The target is an S1 RNA-binding domain-containing protein from Pseudomonadota.

Target sequence: MELFGEHCSHCSRRADEATRDVESWLKCEFMVDKVGQEFTGVVSSVTSFGLFVELDKVFIDGLIHVTALGDDYYHFDASKHRLLGERTNKSFRLGDSLKVQVVKVNLDDKKIDLALVGAEQKKKVVSKRFKRKQR

Starting nanobody sequence: QVQLVESGGGLVQPGRSLRLSCAASGYLSYYNPIAWYRQAPGKQRELVASILGSTMTDYADSVKGRFTISRDNGKNTVYLQMNSLKPEDTAVYYCNVMTKDYWGQGTQVTVSS

The two are predicted to dock like this:
Amino acid sequence: MELFGEHCSHCSRRADEATRDVESWLKCEFMVDKVGQEFTGVVSSVTSFGLFVELDKVFIDGLIHVTALGDDYYHFDASKHRLLGERTNKSFRLGDSLKVQVVKVNLDDKKIDLALVGAEQKKKVVSKRFKRKQR
Amino acid sequence: QVQLVESGGGLVQPGRSLRLSCAASGYLSYYNPIAWYRQAPGKQRELVASILGSTMTDYADSVKGRFTISRDNGKNTVYLQMNSLKPEDTAVYYCNVMTKDYWGQGTQVTVSS
């Protein structure tokens, strides 16, 4: 019964793939209600496009696009697995812990866009002794 | 489980072109960045080009303007079009899924007169 054995293996593999897809979709659907919420996470990949961050507790990767890392130009260094700010010399590396905010969830693509919390430089104007609310 | 198979390498004269292919078998999300790396004898593996989705691309300075990375959405295949090849481009070329650390076996490119 070689044919039956092969068919059963194929169906089992298909069922496993379908289960993974449903779980990913459900995780993303759960995250839709979390847009605007902050999470801690760990940089799981550094790319020229930005940082992939695995969010704690939910174990879903999101992307901080390189243009969202702050007011600087970030160079990707593949050999050191880092993004390095040209002006500030800030670096982001594989394994870094970050605080991030969920900006957008795309259920169709199972994609989560993130923003970096606390690294923004929104006010570079010469201070008038104090800054207004920055949040 | 994803397997990556590189193809299209060969021996060519300087100034000629080659097109490398990286075919992925198994499940691979469109949102996984795919890259081409190369390793010359006695040197470390270096990033050559990367693509996220079908339109977000990045290149090493040494190949910018000569190499083009692209992705065929229907075939789960990534290409590296290498034009104006130089002897310095001689290396084993590998494709890689950047977020999953999956690597192919590599394909040899030799540029020699």

All structures and binding changes described here are computed predictions, not measurements.

## Candidate 1

The nanobody receives Y31L and P33W in CDR1 and T99Y in CDR3. All three original residues touch target F52; Y31 also meets target L63 and K111, P33 target T47, and T99 target S45.

The candidate ranks lower than the starting design, which remains the reference, the best design so far. The model cannot place it reliably, so its contacts are unknown.

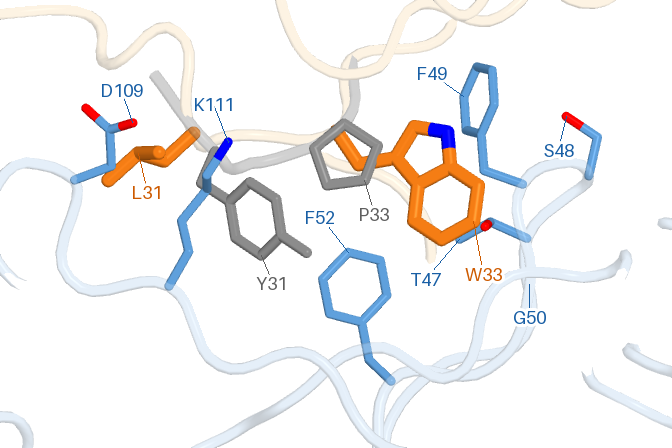
Y31L and P33W overlaid on the reference pose near target T47 and F52, with old side chains gray, new ones orange and target residues blue. Each close-up shows one of several predicted models, with close polar atoms joined by dashes; the text counts only contacts that most of the models share.

## Candidate 2

S50V, L52F and D58S alter CDR2. Binder S50 and D58 hydrogen-bond to target S48, while S50 and L52 lie against target F49. L52 also touches target F52.

Predicted affinity falls. No dependable complex emerges, though losing the hydroxyl of binder S50 may contribute.

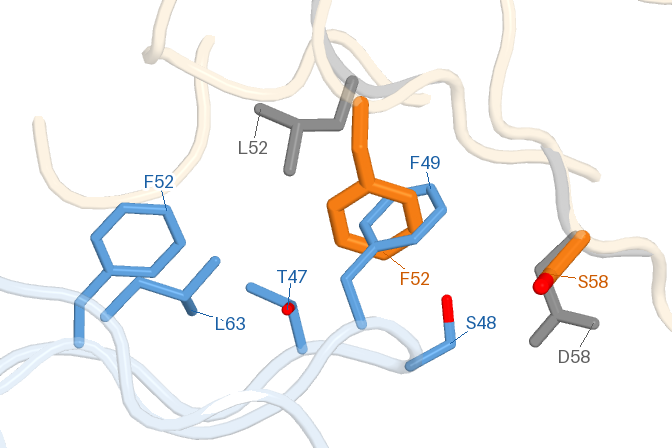
L52F and D58S superimposed on the reference pose beside target S48, F49 and F52.

## Candidate 3

Y31L and T99Y, at positions touching target F52, now accompany S50R, which replaces a hydrogen-bond partner of target S48.

This combination is inferior by the score, and its placement is uncertain. Arginine may be too long for the serine's site.

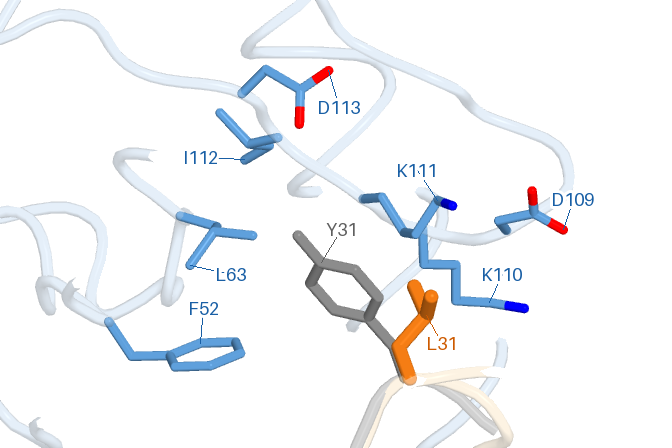
Y31L laid onto the reference pose near target F52, L63 and K111.

## Candidate 4

Y31E, M56E and M98E put a glutamate in each CDR. Beforehand, Y31 contacts target F52, L63 and K111, M56 target F49, and M98 target T47 and F76.

The candidate comes out ahead in the prediction and becomes the reference. E56 keeps target F49 and adds a hydrogen bond to target H65. E98 keeps target T47 and hydrogen-bonds to the backbone and side chain of target S48. E31 only grazes the surface, so the new bonds plausibly outweigh the lost tyrosine packing.

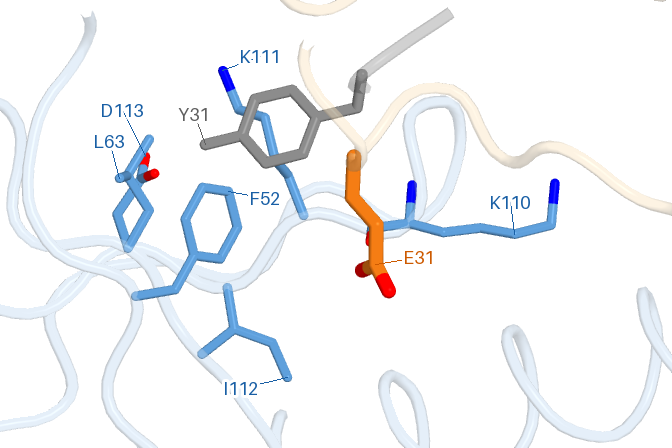
Y31E beside target F52, L63, K110 and K111.

## Candidate 5

N32D changes a residue with no lasting contact, E98M removes the carboxylate bonded to target S48, and T99D replaces a threonine resting on target S45 and F52.

Predicted affinity falls sharply, with no trustworthy binding geometry. Methionine cannot reproduce the glutamate's hydrogen bonds, a likely cost, although either aspartate could also hurt.

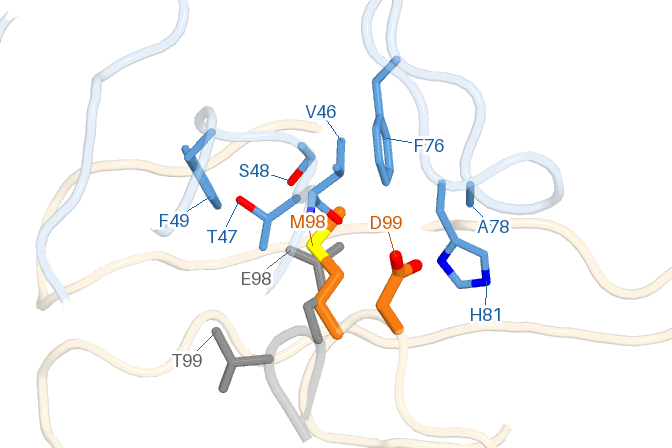
T99D and E98M overlaid on the reference pose near target T47, S48 and F76.

## Candidate 6

E31F and P33I make CDR1 more hydrophobic. E31 brushes target F52, D109 and K110, while P33 sits against target T47, F49 and F52.

The pair ranks far lower, and the model settles on no clear arrangement. Proline's compact ring may both fit this patch and hold the loop in shape.

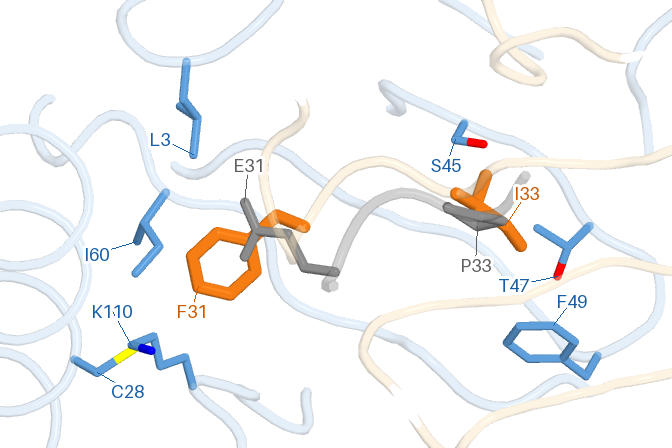
E31F and P33I with target residues including T47, F49 and K110.

## Candidate 7

L52W and D58M replace two CDR2 residues that both lean on target F49.

Predicted affinity rises, and both mutations enter the reference. M58 stays on target F49, while W52 spans target F49, F52, L63 and K111. Elsewhere, binder E31 gains a hydrogen bond to target S24 and contact with target K110, and framework L47 meets target S48. The broad indole probably helps by covering the patch that binder Y31 once occupied.

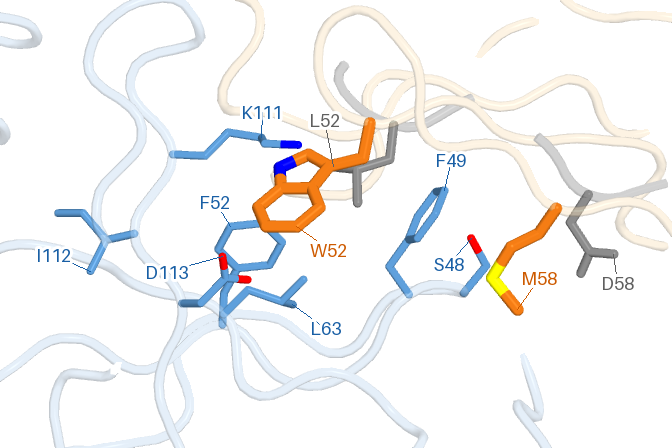
L52W and D58M beside target F49, F52, L63 and K111.

## Candidate 8

Y27N shortens a CDR1 residue that rests against and hydrogen-bonds to target D21. E98M replaces the glutamate bonded to target S48.

By the model, this candidate is much less likely to bind, and its position is unresolved. The shared reversion with candidate 5 suggests that E98 matters, though neither isolates it.

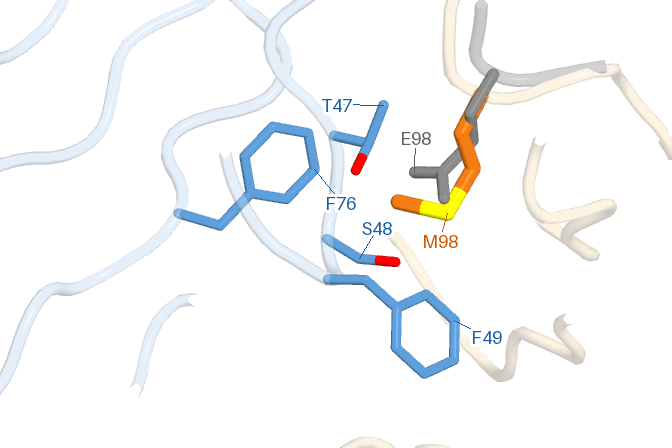
E98M superimposed on the reference pose near target T47, S48 and F76.

## Candidate 9

The mutations are Y30D, E31Y and M58N. In the reference, Y30 touches target D109, E31 target S24 and K110, and M58 target F49.

The candidate comes out behind in the prediction. Y31 hydrogen-bonds to the backbone of target D61 and G62, and N58 to that of target S48. However, D30 has no stable contact, binder S54 loses its backbone bond to target D109, and binder E56 loses a salt bridge to target K111. The new bonds apparently do not repay these losses.

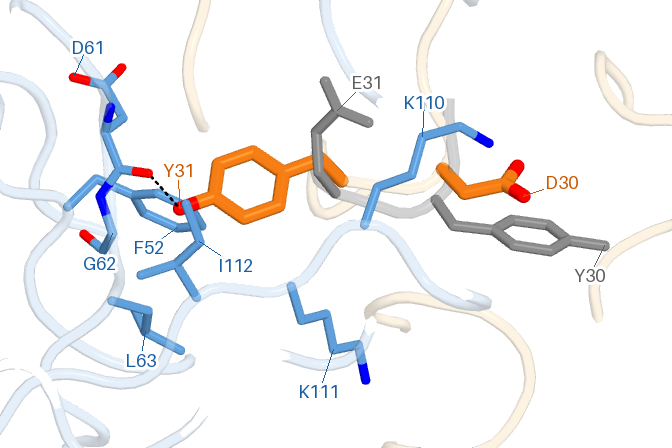
E31Y and Y30D with target F52, D61, G62 and K111.

## Candidate 10

Y30W enlarges the ring lying on target D109. G53L adds a side chain where CDR2 skims target D109 and K111.

The result is far inferior by the score. L53 reaches target K111, but W30 finds no steady partner, and binder S54 loses its hydrogen bonds to target D109. Bulk at position 53 may push the loop away.

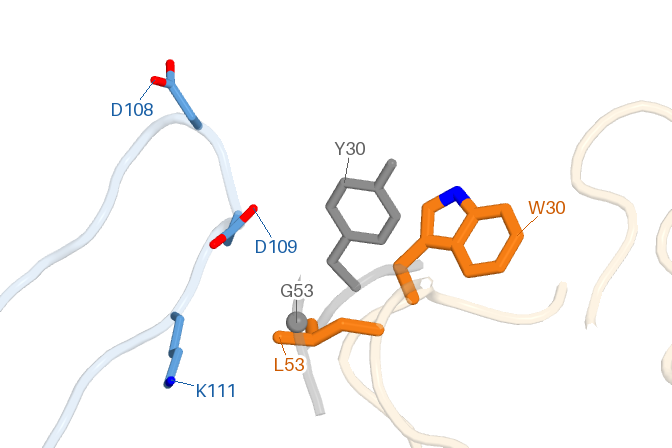
G53L and Y30W near target D108, D109 and K111.

## Candidate 11

Y27H replaces the tyrosine bonded to target D21, and T57I changes a CDR2 residue in glancing contact with target F49.

Predicted affinity is essentially unchanged, and neither mutation is kept. H27 only brushes target E17 and D21, and I57 remains peripheral. The tyrosine's hydrogen bond therefore seems dispensable.

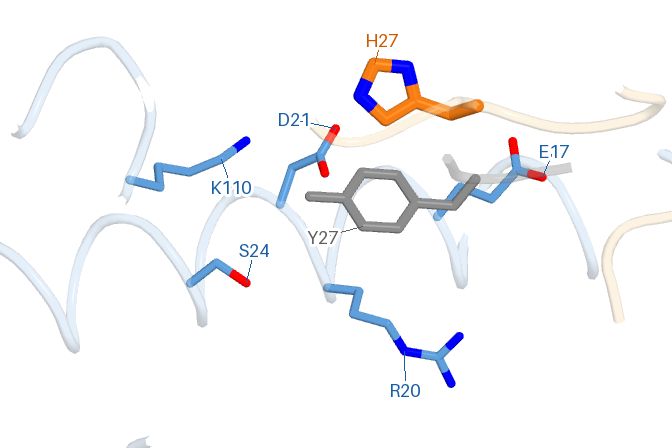
Y27H beside target E17, R20 and D21.

## Candidate 12

Y30L, S50K and G53N come together. Y30 lies on target D109, S50 engages target S48 and F49, and G53 lightly touches target D109 and K111.

This candidate ranks much lower and cannot be positioned with confidence. Crowding at binder positions 50 and 53 is one possible cause.

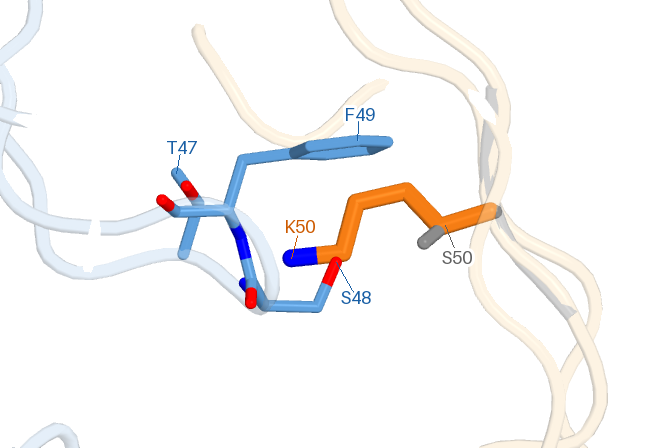
S50K laid onto the reference pose beside target T47, S48 and F49.

## Candidate 13

Y27R and Y30A remove rings that contact target D21 and D109, respectively, while G53T replaces the glycine near target K111.

It finishes far behind in the prediction. R27 sits close to target R20, where like charges may repel, and A30 makes no lasting contact. T53 meets target K111 while binder S54 again loses its bonds to target D109, suggesting that this loop needs glycine's small size or flexibility.

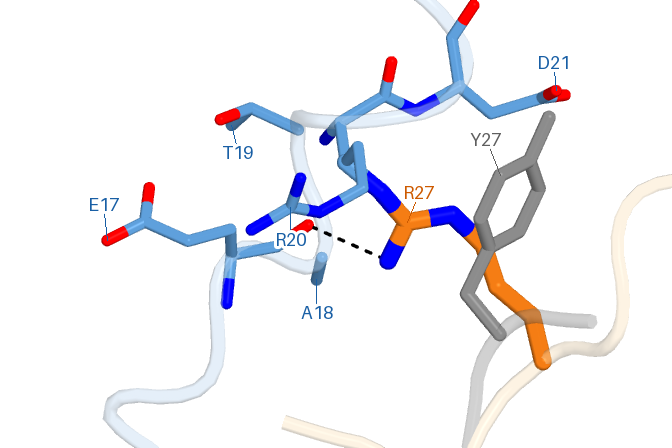
Y27R near target R20 and D21, with the old binder overlaid on the new pose.

## Candidate 14

S29G, Y30S and T55S each shrink a side chain. Only Y30 has a steady partner, target D109.

The candidate is superior by the score and becomes the reference. S30 stays against target D109 and hydrogen-bonds to its backbone. G29 and S55 make no persistent contact, and binder Y27 loses its hydrogen bond to target D21. Serine's short reach may suit the target backbone here, though the other mutations could help through loop shape.

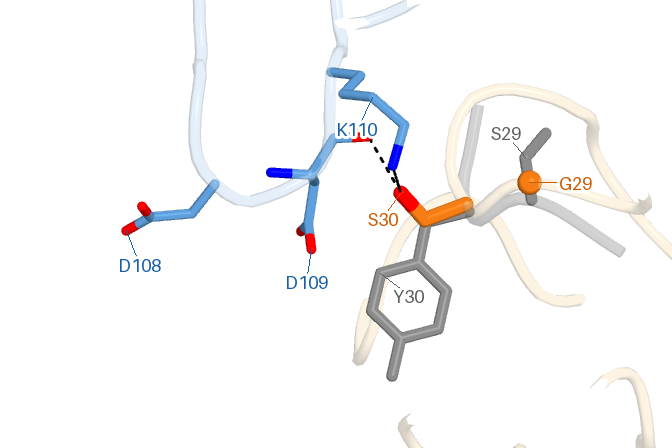
Y30S and S29G near target D108, D109 and K110.

## Candidate 15

S30R and S54L replace serines hydrogen-bonded to target D109, and E98S shortens the glutamate bonded to target S48.

Predicted affinity falls steeply. R30 forms a salt bridge with target D109 and bonds to the backbone of target D108, but approaches the positive target K110. L54 scarcely contacts target D109, and S98 retains only target T47. The lost hydrogen bonds probably outweigh arginine's gains.

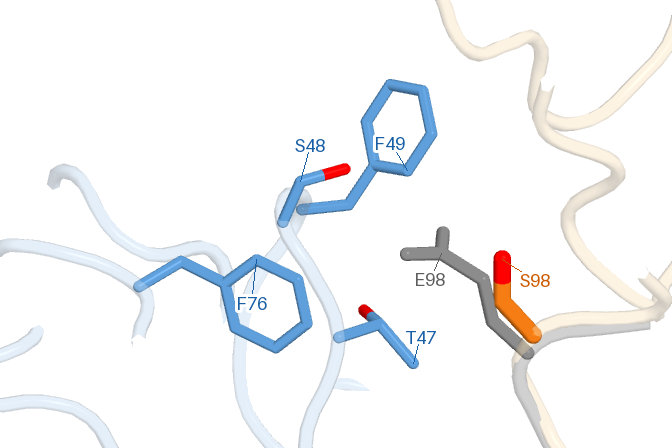
E98S beside target T47, S48 and F49.

## What the target wants

The best design is candidate 14, which ranks far higher than the start and has a confidently modelled interface. It carries S29G, Y30S, Y31E, L52W, T55S, M56E, D58M and M98E.

Final sequence: QVQLVESGGGLVQPGRSLRLSCAASGYLGSENPIAWYRQAPGKQRELVASIWGSSETMYADSVKGRFTISRDNGKNTVYLQMNSLKPEDTAVYYCNVETKDYWGQGTQVTVSS

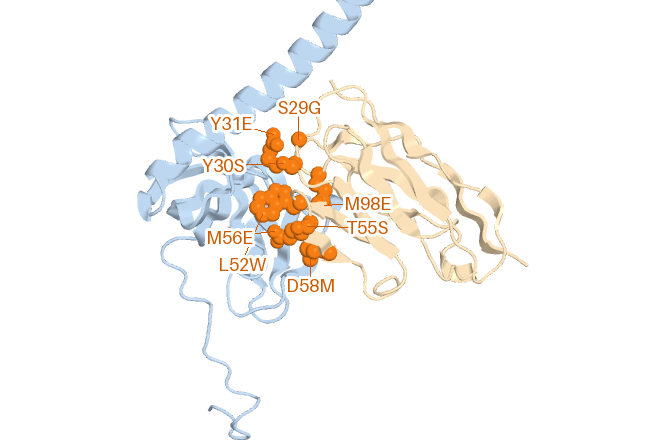
The final complex, with the target pale blue, the binder pale orange and side chains that differ from the start as orange spheres.

The predictions favor a nonpolar core around target F49 and F52, built from binder P33, M58 and a broad aromatic W52 that extends to target L63 and K111.

Around it, they favor polar groups of suitable reach. Glutamate at binder position 98 and serine at 50 hold target S48, while T99 bonds through its backbone to target S45. Glutamate at 56 pairs with target H65 and K111, and glutamate at 31 with target S24. Small serines at 30 and 54 engage target D109, with glycine at 53 apparently leaving room for that approach.

The predictions disfavor replacing binder E98 or P33, enlarging S50 or G53, putting tyrosine or aspartate at 99, and placing positive charge beside target R20 or K110. Because every candidate combines mutations, each of these preferences remains an inference.